A surface that mixes oily side chains with charged ones sets a binder two jobs at once: cover the grease, and avoid burying a charge without a partner. That is the problem on this largely helical face of a Clostridium protein from the methylphosphotriester-DNA--protein-cysteine methyltransferase family. The binder here is a nanobody.

The target sequence: MILKEEEKWDGVINNDENYDGLFYYGVKTTGIVCKPSCKSKEPLRDNVMFFNSFEEAVDKGFRPCKRCRPDLLTFNPIDELAFKIKELFDSYYSSNIELEEKLNGLGVSQNHMIKVFSDKFGITPVKYINALRIEKALALLENTDDTVINIAFLCGFESTSNFYGFFKKQIGITPSEYRSRL

The starting nanobody: QVQLVESGGGLVQAGGSLRLSCAASGRTFGVYTMGWFRQAPGKEREFVAAINENLGLTYYADSVKGRFTISRDNAKNTVYLQMNSLKPEDTAVYYCAARRSLLVLDFREGNIDYWGQGTQVTVSS

Folding the sequences together gives this model.
């Protein structure tokens, strides 16, 4: 499991059950270990330690939370692969060349990657990447004076007509109209 | 700002069907993932279903898969939850929710930007 601490922390504060079984967190002041989706009171970041397994937390003296029962979770290597794939999409969605290179480094076939991601998240990689690109486009339209043409290519769209068509279908109005209504 | 108004709740017998509606107003032009949560008496609010408005992407809690269908009418800016084969365990207040994200993976209680007031669904045995 290769997650950065800032991603783990985001999972904790958002009670993200997609991370359950991938890591655990312990609250130093209480000595309690929880799963990321635990609905208990949000801890202070400085009091939090992360563990790769429930057993590691127990070895360090933590006890399982009675509310979220992290001791009852099972290991899920398919979820781990799905999250690795998502991490690559999140990081490289605007460059097809870089993304393909990183995905090849995982050592799984394209068909297996698509199935693993789609089964876990309920969305195809293509649709997910397009959603990421449109979110970046919205941010650029809101926060910069870049031309719509430049925004399309910065987001990884191959043509402006594809960008306009997808943006209007997704958002309901053109990129220029969106910007004018800000 | 988004305002969410639920309707369609009520009393129904086990095995029956009910359709919830959530009318969204304000700035809902496809920038929001919308969905439903529910809260049974004495329990925490839980995810039910979510839909990305223009991609047609849908997600369901395991407990409702195959029985519930979420959909959206873009012309009416309304999200629906069709609930079939209802069970007493489905009894809850159902809340419409909206989050400014095209990524349904982030549709969690802690990340919801707007909530509706809720509509009661009661399933009798």
């Amino acid at each position: 499991m290769i997650l950065k601490e800032e991603e783990k922390w985001d999972g904790v504060i958002n009670n993200d059950e997609n991370y359950d079984g991938l890591f655990y967190y312990g609250v130093k002041t209480t000595g309690i270990v929880c799963k990321p989706s635990c609905k208990s009171k949000e801890p202070l970041r400085d009091n939090v330690m992360f563990f790769n397994s429930f057993e590691e937390a127990v070895d360090k003296g933590f006890r399982p939370c009675k509310r979220c029962r992290p001791d009852l979770l099972t290991f899920n290597p398919i979820d781990e692969l799905a999250f690795k794939i998502k991490e690559l999409f999140d990081s490289y969605y605007s460059s097809n060349i870089e993304l393909e290179e990183k995905l090849n480094g995982l050592g799984v076939s394209q068909n297996h990657m698509i199935k693993v991601f789609s089964d876990k998240f309920g969305i195809t990689p293509v649709k997910y990447i397009n959603a990421l690109r449109i979110e970046k486009a919205l941010a650029l339209l809101e926060n910069t004076d870049d031309t719509v043409i430049n925004i399309a290519f910065l987001c990884g769209f191959e043509s402006t007509s594809n960008f306009y068509g997808f943006f209007k279908k997704q958002i309901g109005i053109t990129p220029s109209e969106y910007r004018s209504r800000l | 700002q988004v305002q969410l108004v639920e309707s369609g709740g009520g009393l129904v017998q086990a095995g029956g069907s009910l359709r919830l509606s959530c009318a969204a107003s304000g700035r809902t032009f496809g920038v929001y993932t919308m969905g439903w949560f529910r809260q049974a008496p004495g329990k925490e609010r839980e995810f039910v279903a979510a839909i990305n408005e223009n991609l047609g992407l849908t997600y369901y809690a395991d407990s409702v898969k195959g029985r519930f269908t979420i959909s959206r009418d873009n012309a009416k800016n309304t999200v629906y939850l069709q609930m079939n084969s209802l069970k007493p365990e489905d009894t809850a207040v159902y809340y419409c929710a909206a989050r400014r994200s095209l990524l349904v993976l982030d549709f969690r209680e802690g990340n919801i930007d707007y909530w509706g007031q809720g509509t009661q669904v009661t399933v009798s045995s």

Every structure and binding effect below is a computer model's judgment, not a measurement. Each mutant alters the nanobody and faces the incumbent, the best design so far. Numbering runs sequentially along each chain, with no antibody scheme.

## G30I

If G30I were adopted in the CDR1 loop, would it be worth keeping? Not especially; predicted binding barely changes. The model cannot place the starting nanobody reliably on the target, and adding an oily branch here does not help. The starting design stays.

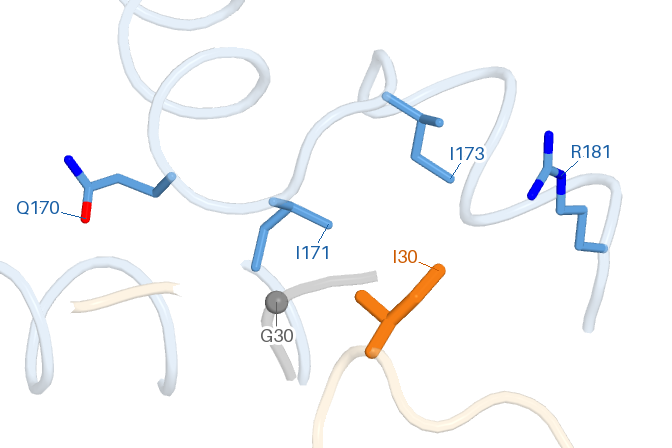
G30I near target Gln170, Ile171, Ile173 and Arg181, with the old side chain gray, the new one orange and the target blue. Throughout, dashed lines are the polar contacts of just the one model drawn; the text follows the consensus of the predictions, so the two can differ.

## G30R, S101G and L105W

Does G30R, with S101G and L105W in CDR3, weaken or strengthen binding? It strengthens it, the model predicts, and this mutant becomes the incumbent.

A defined pose appears. The binder's Arg30 hydrogen-bonds to the backbone of target Lys169 and rests against Ile171 and Gly172, while its Gly101 just grazes target Glu135. Trp105 lies against the target's Lys86, Phe121 and Tyr128, where aromatic rings and a lysine's long stem suit a broad indole. The changes arrive together, so none gets sole credit.

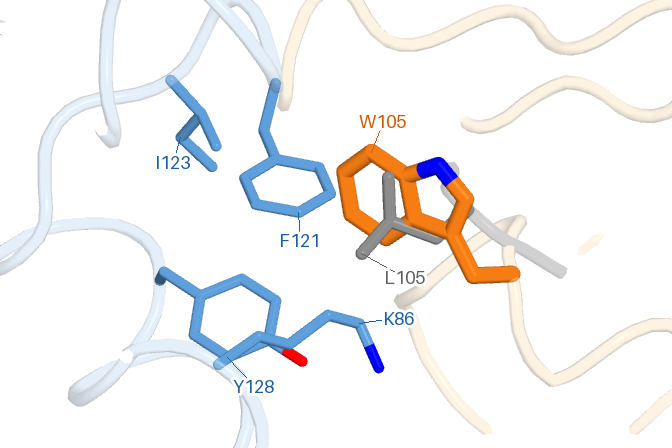
L105W among target Lys86, Phe121, Ile123 and Tyr128.

## R30S and R100Y

Is R30S, paired with R100Y in CDR3, likely to hurt the interaction? Yes, it is predicted to hurt badly. In the incumbent, Arg100 forms a salt bridge with target Glu142 and a hydrogen bond with Tyr178. Tyrosine cannot supply that charge, and serine lacks Arg30's reach. Either loss could explain why the pose becomes uncertain.

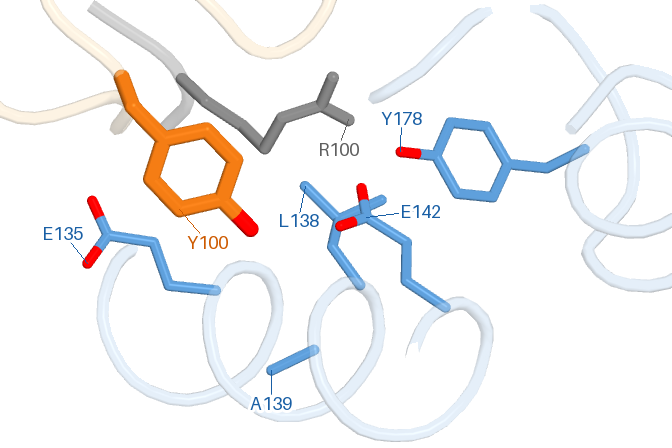
R100Y near target Glu135, Leu138, Glu142 and Tyr178.

## L102H

Could L102H in CDR3 give a tighter hold? No, the modelled hold is much looser, with no dependable pose. The binder's Leu102 nestles against target Ala131, Ile134 and Gln170, and its backbone hydrogen-bonds to Glu135. A flat, polar imidazole may fit this mostly oily spot less readily.

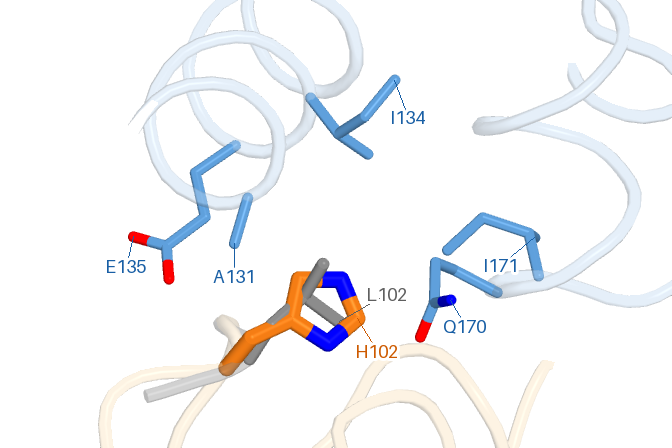
L102H overlaid on the earlier pose, beside target Ala131, Ile134, Glu135 and Gln170.

## R100N

After R100N, does the nanobody bind more or less avidly? Less avidly, by the model's estimate. Short, neutral asparagine cannot reproduce the salt bridge to target Glu142, and the placement becomes unreliable. This pose seems to need a long, positive side chain here.

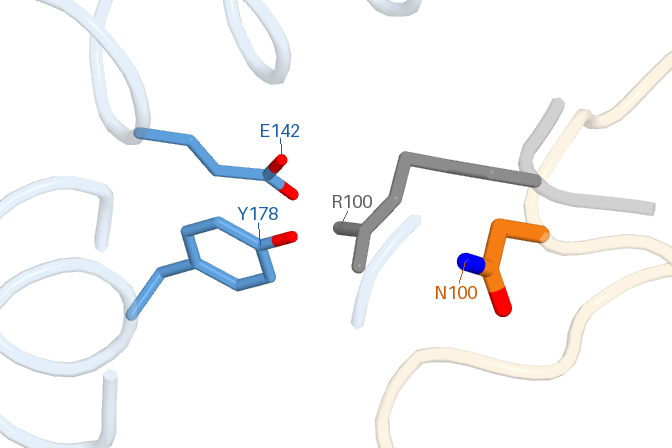
R100N with target Glu142 and Tyr178.

## L55I and L57R

Would L55I and L57R in CDR2 be worth keeping? No, predicted binding falls sharply and no clear pose remains. Both binder leucines lean on target Ile123, with Leu55 also touching Gln170. Putting a charge beside that hydrocarbon may be costly, though the altered branching at 55 could also be responsible.

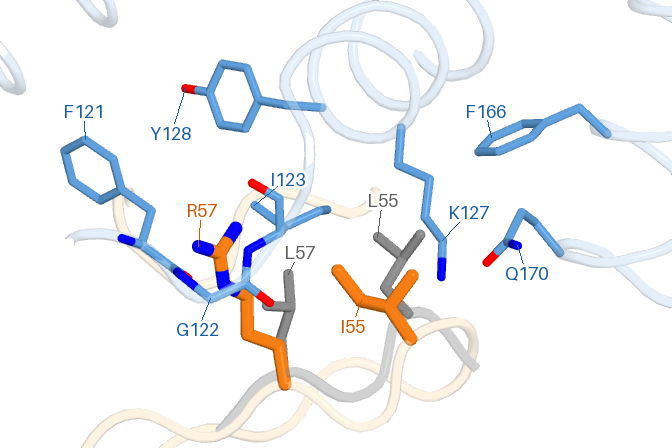
L55I and L57R overlaid on the earlier pose, near target Phe121, Ile123, Lys127 and Gln170.

## L57I

Does L57I weaken or strengthen binding? It strengthens predicted binding, giving a new incumbent. The binder's Ile57 meets target Ile123 just as leucine did. The pairing stays oily, but the contacts do not explain the gain.

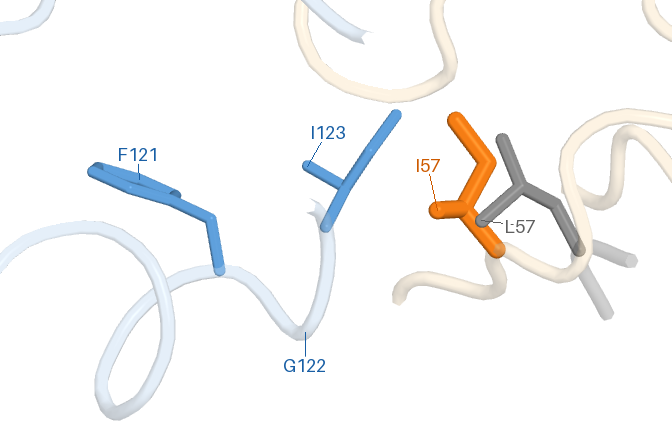
L57I beside target Phe121, Gly122 and Ile123.

## W105M

Is W105M likely to hurt? Yes, the computed loss is large. The binder's Trp105 spans target Lys86, Phe121, Ile123 and Tyr128, whereas methionine reaches only the aromatic pair. The pose shifts: binder Leu55 leaves target Ile123 and Gln170, while binder Arg108 finds target Asn14 and Asp16. A slim, flexible chain apparently cannot anchor this patch as the indole does.

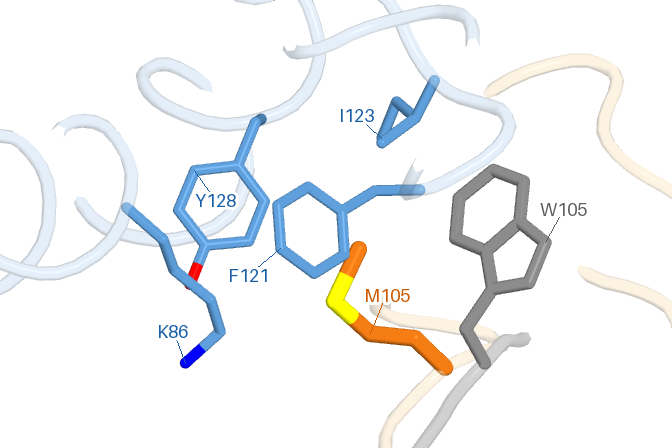
W105M with the old binder overlaid on the new pose, among target Lys86, Phe121, Ile123 and Tyr128.

## R27K

Could R27K in CDR1 tighten the hold? No, the predicted hold stays similar. The binder's Arg27 sits close to the like charge of target Arg181, and lysine instead hydrogen-bonds to that residue's backbone. It looks tidier but is still positive, and the incumbent stays.

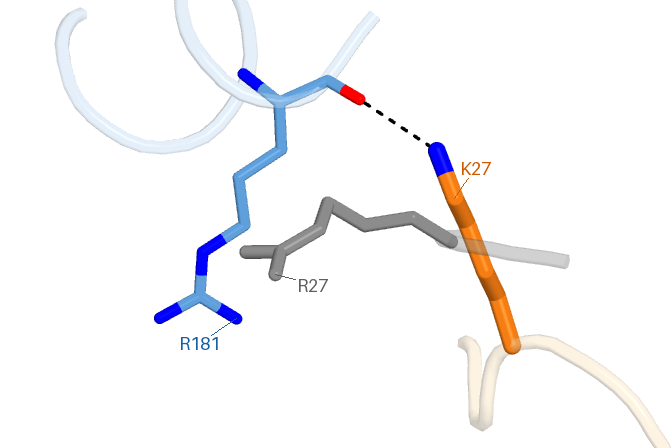
R27K next to target Arg181.

## F29Y and L102H

With F29Y in CDR1 and L102H, is binding more or less avid? Far less avid, the model suggests, and the pose is in doubt. The binder's Phe29 has no consistent target contact here, while Leu102 touches target Ala131, Ile134, Glu135 and Gln170. That makes histidine the likelier cause, though the pair cannot settle it.

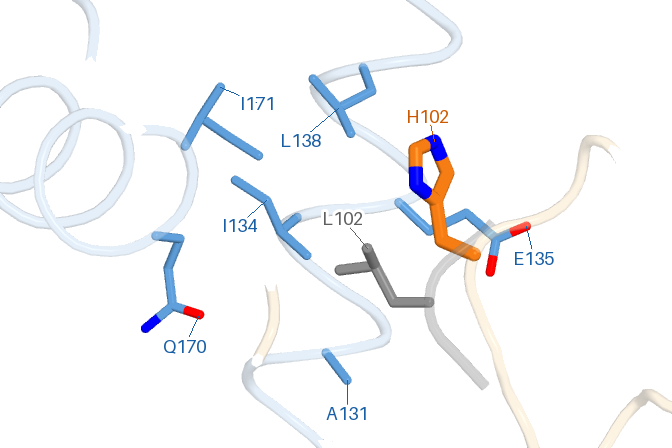
L102H near target Ala131, Ile134, Glu135 and Gln170.

## T33S and L102H

Would T33S in CDR1, together with L102H, be worth adopting? Not especially; computed binding is about level, so the incumbent stands.

This time the binder's His102 settles against target Ala131, Ile134 and Gln170, though without the backbone hydrogen bond to Glu135. Other contacts trade off: binder Leu103 gains target Glu135, for example, while binder Val31 loses target Leu138 and Ile171. Neither threonine nor serine at 33 steadily touches the target. Histidine can evidently fit in some settings.

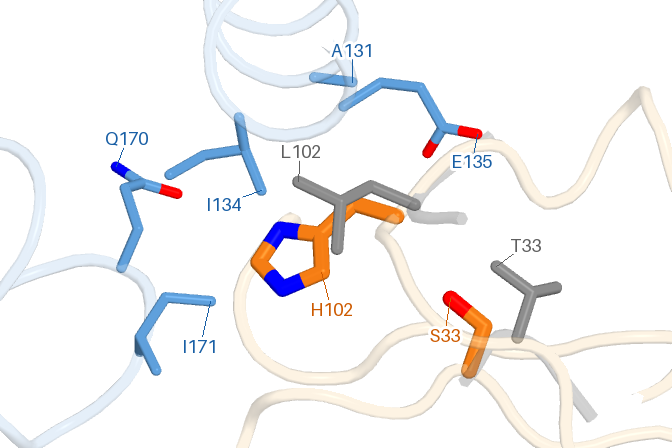
L102H and T33S, with target Ala131, Ile134, Glu135 and Gln170.

## L102H with Thr33

Does L102H by itself weaken or strengthen this incumbent? It greatly weakens predicted binding. Leucine's snug seat by target Ala131 and Ile134 gives way to an uncertain pose. Since only T33S separates this mutant from the previous one, serine seems to make histidine tolerable, for reasons the contacts do not reveal.

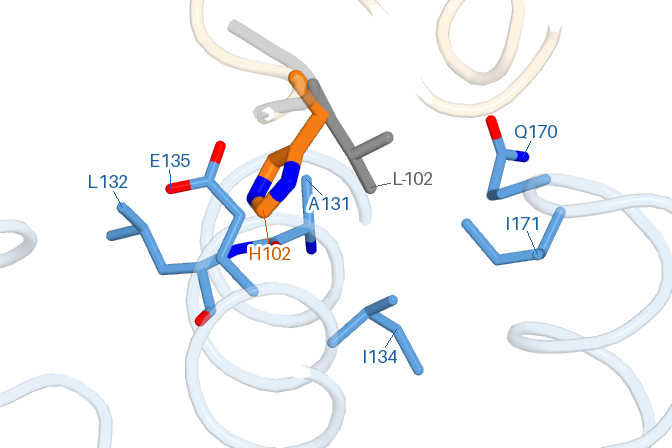
L102H overlaid on the earlier pose, near target Ala131, Leu132, Ile134 and Glu135.

## M34D

Is M34D in CDR1 likely to hurt? No, it should actually help, according to the model, and it joins the incumbent. Neither side chain makes steady contact with the target, so the benefit is unexplained. This position usually points into a nanobody's core, where an aspartate would merit a check on folding.

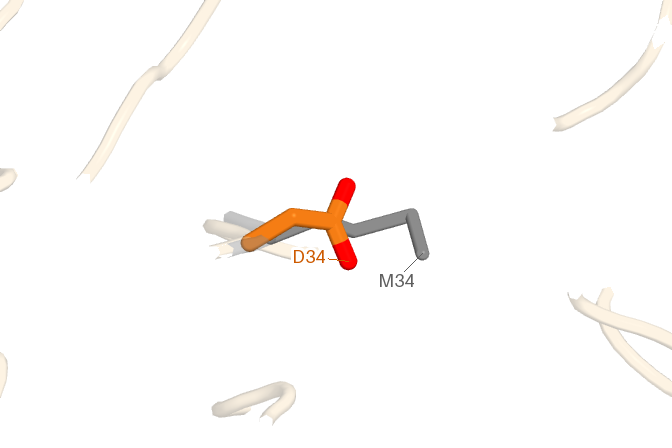
M34D, with no target residue close enough to draw.

## R100K

Could R100K give a tighter hold? No, the modelled hold is much the same, and arginine stays. Lysine keeps the salt bridge to target Glu142 but drops the hydrogen bond to Tyr178. Set beside asparagine and tyrosine, this suggests that the charge matters more than the extra bond.

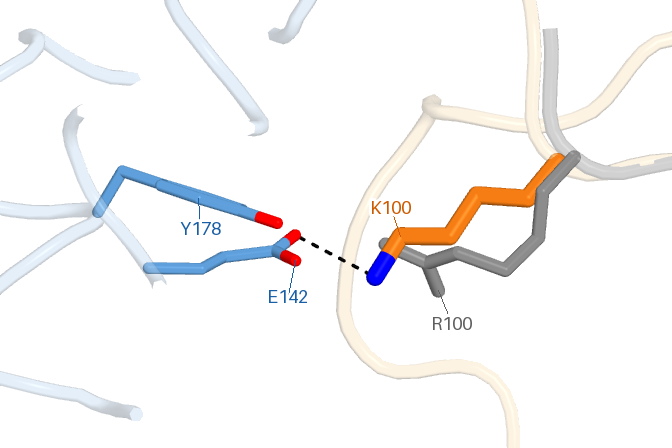
R100K with target Glu142 and Tyr178.

## V31L, L102K and L103Y

After V31L in CDR1 and L102K and L103Y in CDR3, is binding more or less avid? Much less, by prediction, with no trustworthy pose. The binder's Val31 sits against target Leu138 and Ile171, its Leu102 against Ala131, Ile134 and Glu135, and its Leu103 against Tyr128, Ala131 and Leu132. Extra bulk or a buried lysine could spoil these oily contacts, but the causes cannot be separated.

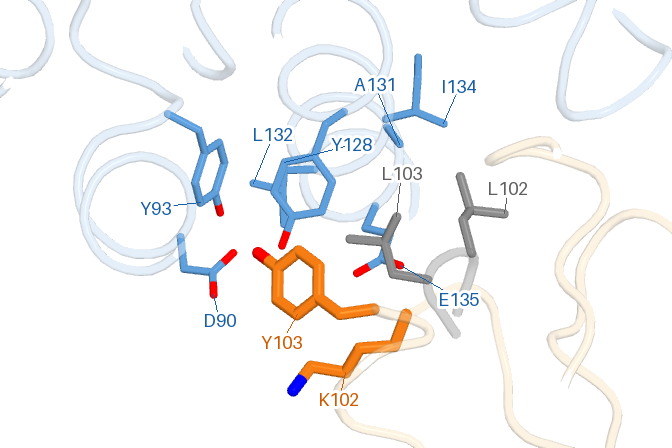
L103Y and L102K overlaid on the earlier pose, near target Tyr128, Ala131, Leu132, Ile134 and Glu135.

## G101D and W105S

Would G101D and W105S be worth keeping? No, expected binding drops steeply and the model loses its grip on the pose. Aspartate puts a negative charge where binder Gly101 skims target Glu135. Serine gives up the ring that covers the target's Lys86, Phe121, Ile123 and Tyr128. Both are plausible causes.

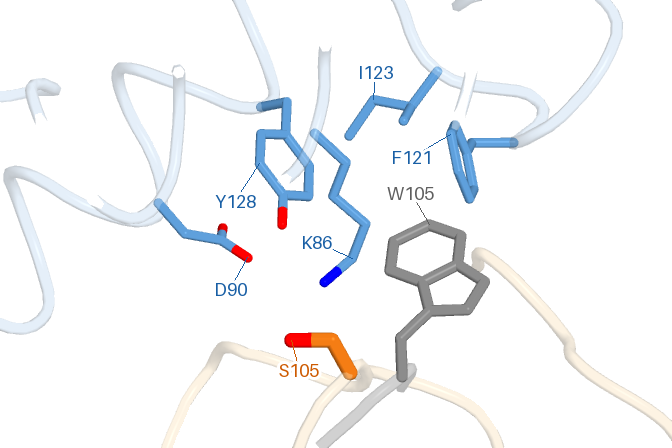
W105S overlaid on the earlier pose, near target Lys86, Phe121, Ile123 and Tyr128.

## F29Y and Y59W

Does F29Y, with Y59W in CDR2, weaken or strengthen binding? It strengthens it in the model, and both changes are carried forward.

The binder's Phe29, by now touching target Ile173, Tyr178 and Arg181, becomes a tyrosine that keeps only Arg181. Trp59 reaches target Phe121, where Tyr59 had no steady contact. The pose shifts, and binder Trp105 gains a hydrogen bond to that phenylalanine's backbone. Binder Arg30 leaves target Lys169 and Ile171 for Glu142, taking over the salt bridge from binder Arg100. The new aromatic contact is an appealing explanation, but neither change is tested alone.

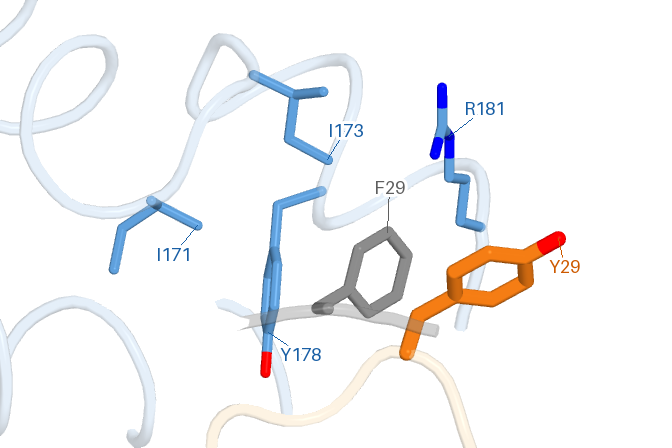
F29Y near target Ile171, Ile173, Tyr178 and Arg181.

## N54G and L102H

Is N54G in CDR2, combined with L102H, likely to hurt? Yes, the predicted damage is severe and the pose is unresolved. Glycine removes the binder's hydrogen bond from Asn54 to the backbone of target Gln170. Histidine again replaces the leucine against target Ala131 and Ile134, with no T33S alongside, so the cost of N54G itself is unknown.

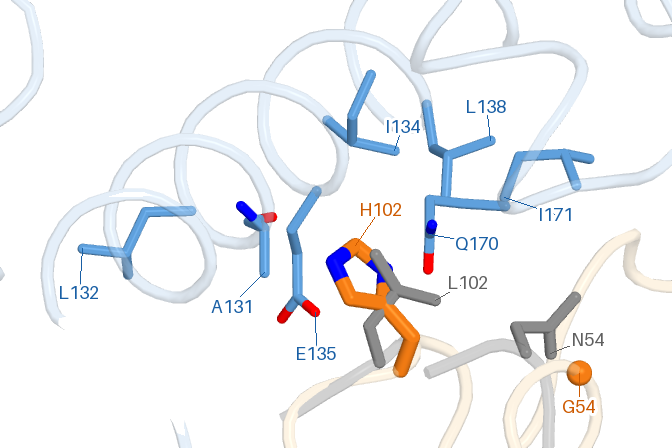
L102H and N54G overlaid on the earlier pose, near target Ala131, Ile134, Glu135 and Gln170.

## The best design

The best design is the F29Y and Y59W mutant, which also carries G30R, M34D, L57I, S101G and L105W. Its predicted binding is far better than the start's, and the model is confident of its interface.

Its sequence: QVQLVESGGGLVQAGGSLRLSCAASGRTYRVYTDGWFRQAPGKEREFVAAINENLGITWYADSVKGRFTISRDNAKNTVYLQMNSLKPEDTAVYYCAARRGLLVWDFREGNIDYWGQGTQVTVSS

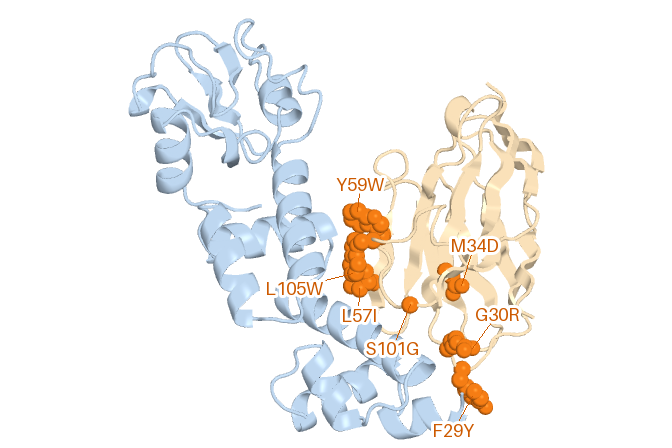
The final complex, with the target pale blue, the binder pale orange and the changed side chains as orange spheres.

## What this target wants

The predictions favor a broad aromatic at binder position 105, covering target Lys86, Phe121, Ile123 and Tyr128, with Trp59 also meeting Phe121. They favor aliphatic side chains along the target's oily stretch: Leu102 at Ala131 and Ile134, Leu103 and Leu55 at Ala131, and Val31 at Leu138 and Ile171.

Around that core, the modelled interface pairs charges. Target Glu142 takes a long, positive side chain, first from binder position 100 and finally from Arg30. Binder Arg99 pairs with target Glu135, and binder Asp106 with target Lys86, although it also lies near the like charge of Asp90. Binder Asn54 hydrogen-bonds to the backbone of target Gln170. Ile57 and Asp34 are favored too, though contacts explain neither.

The predictions argue against shrinking Trp105 or leaving target Glu142 without a positive partner. They also disfavor polar replacements for Leu102, where histidine only breaks even, and only alongside T33S.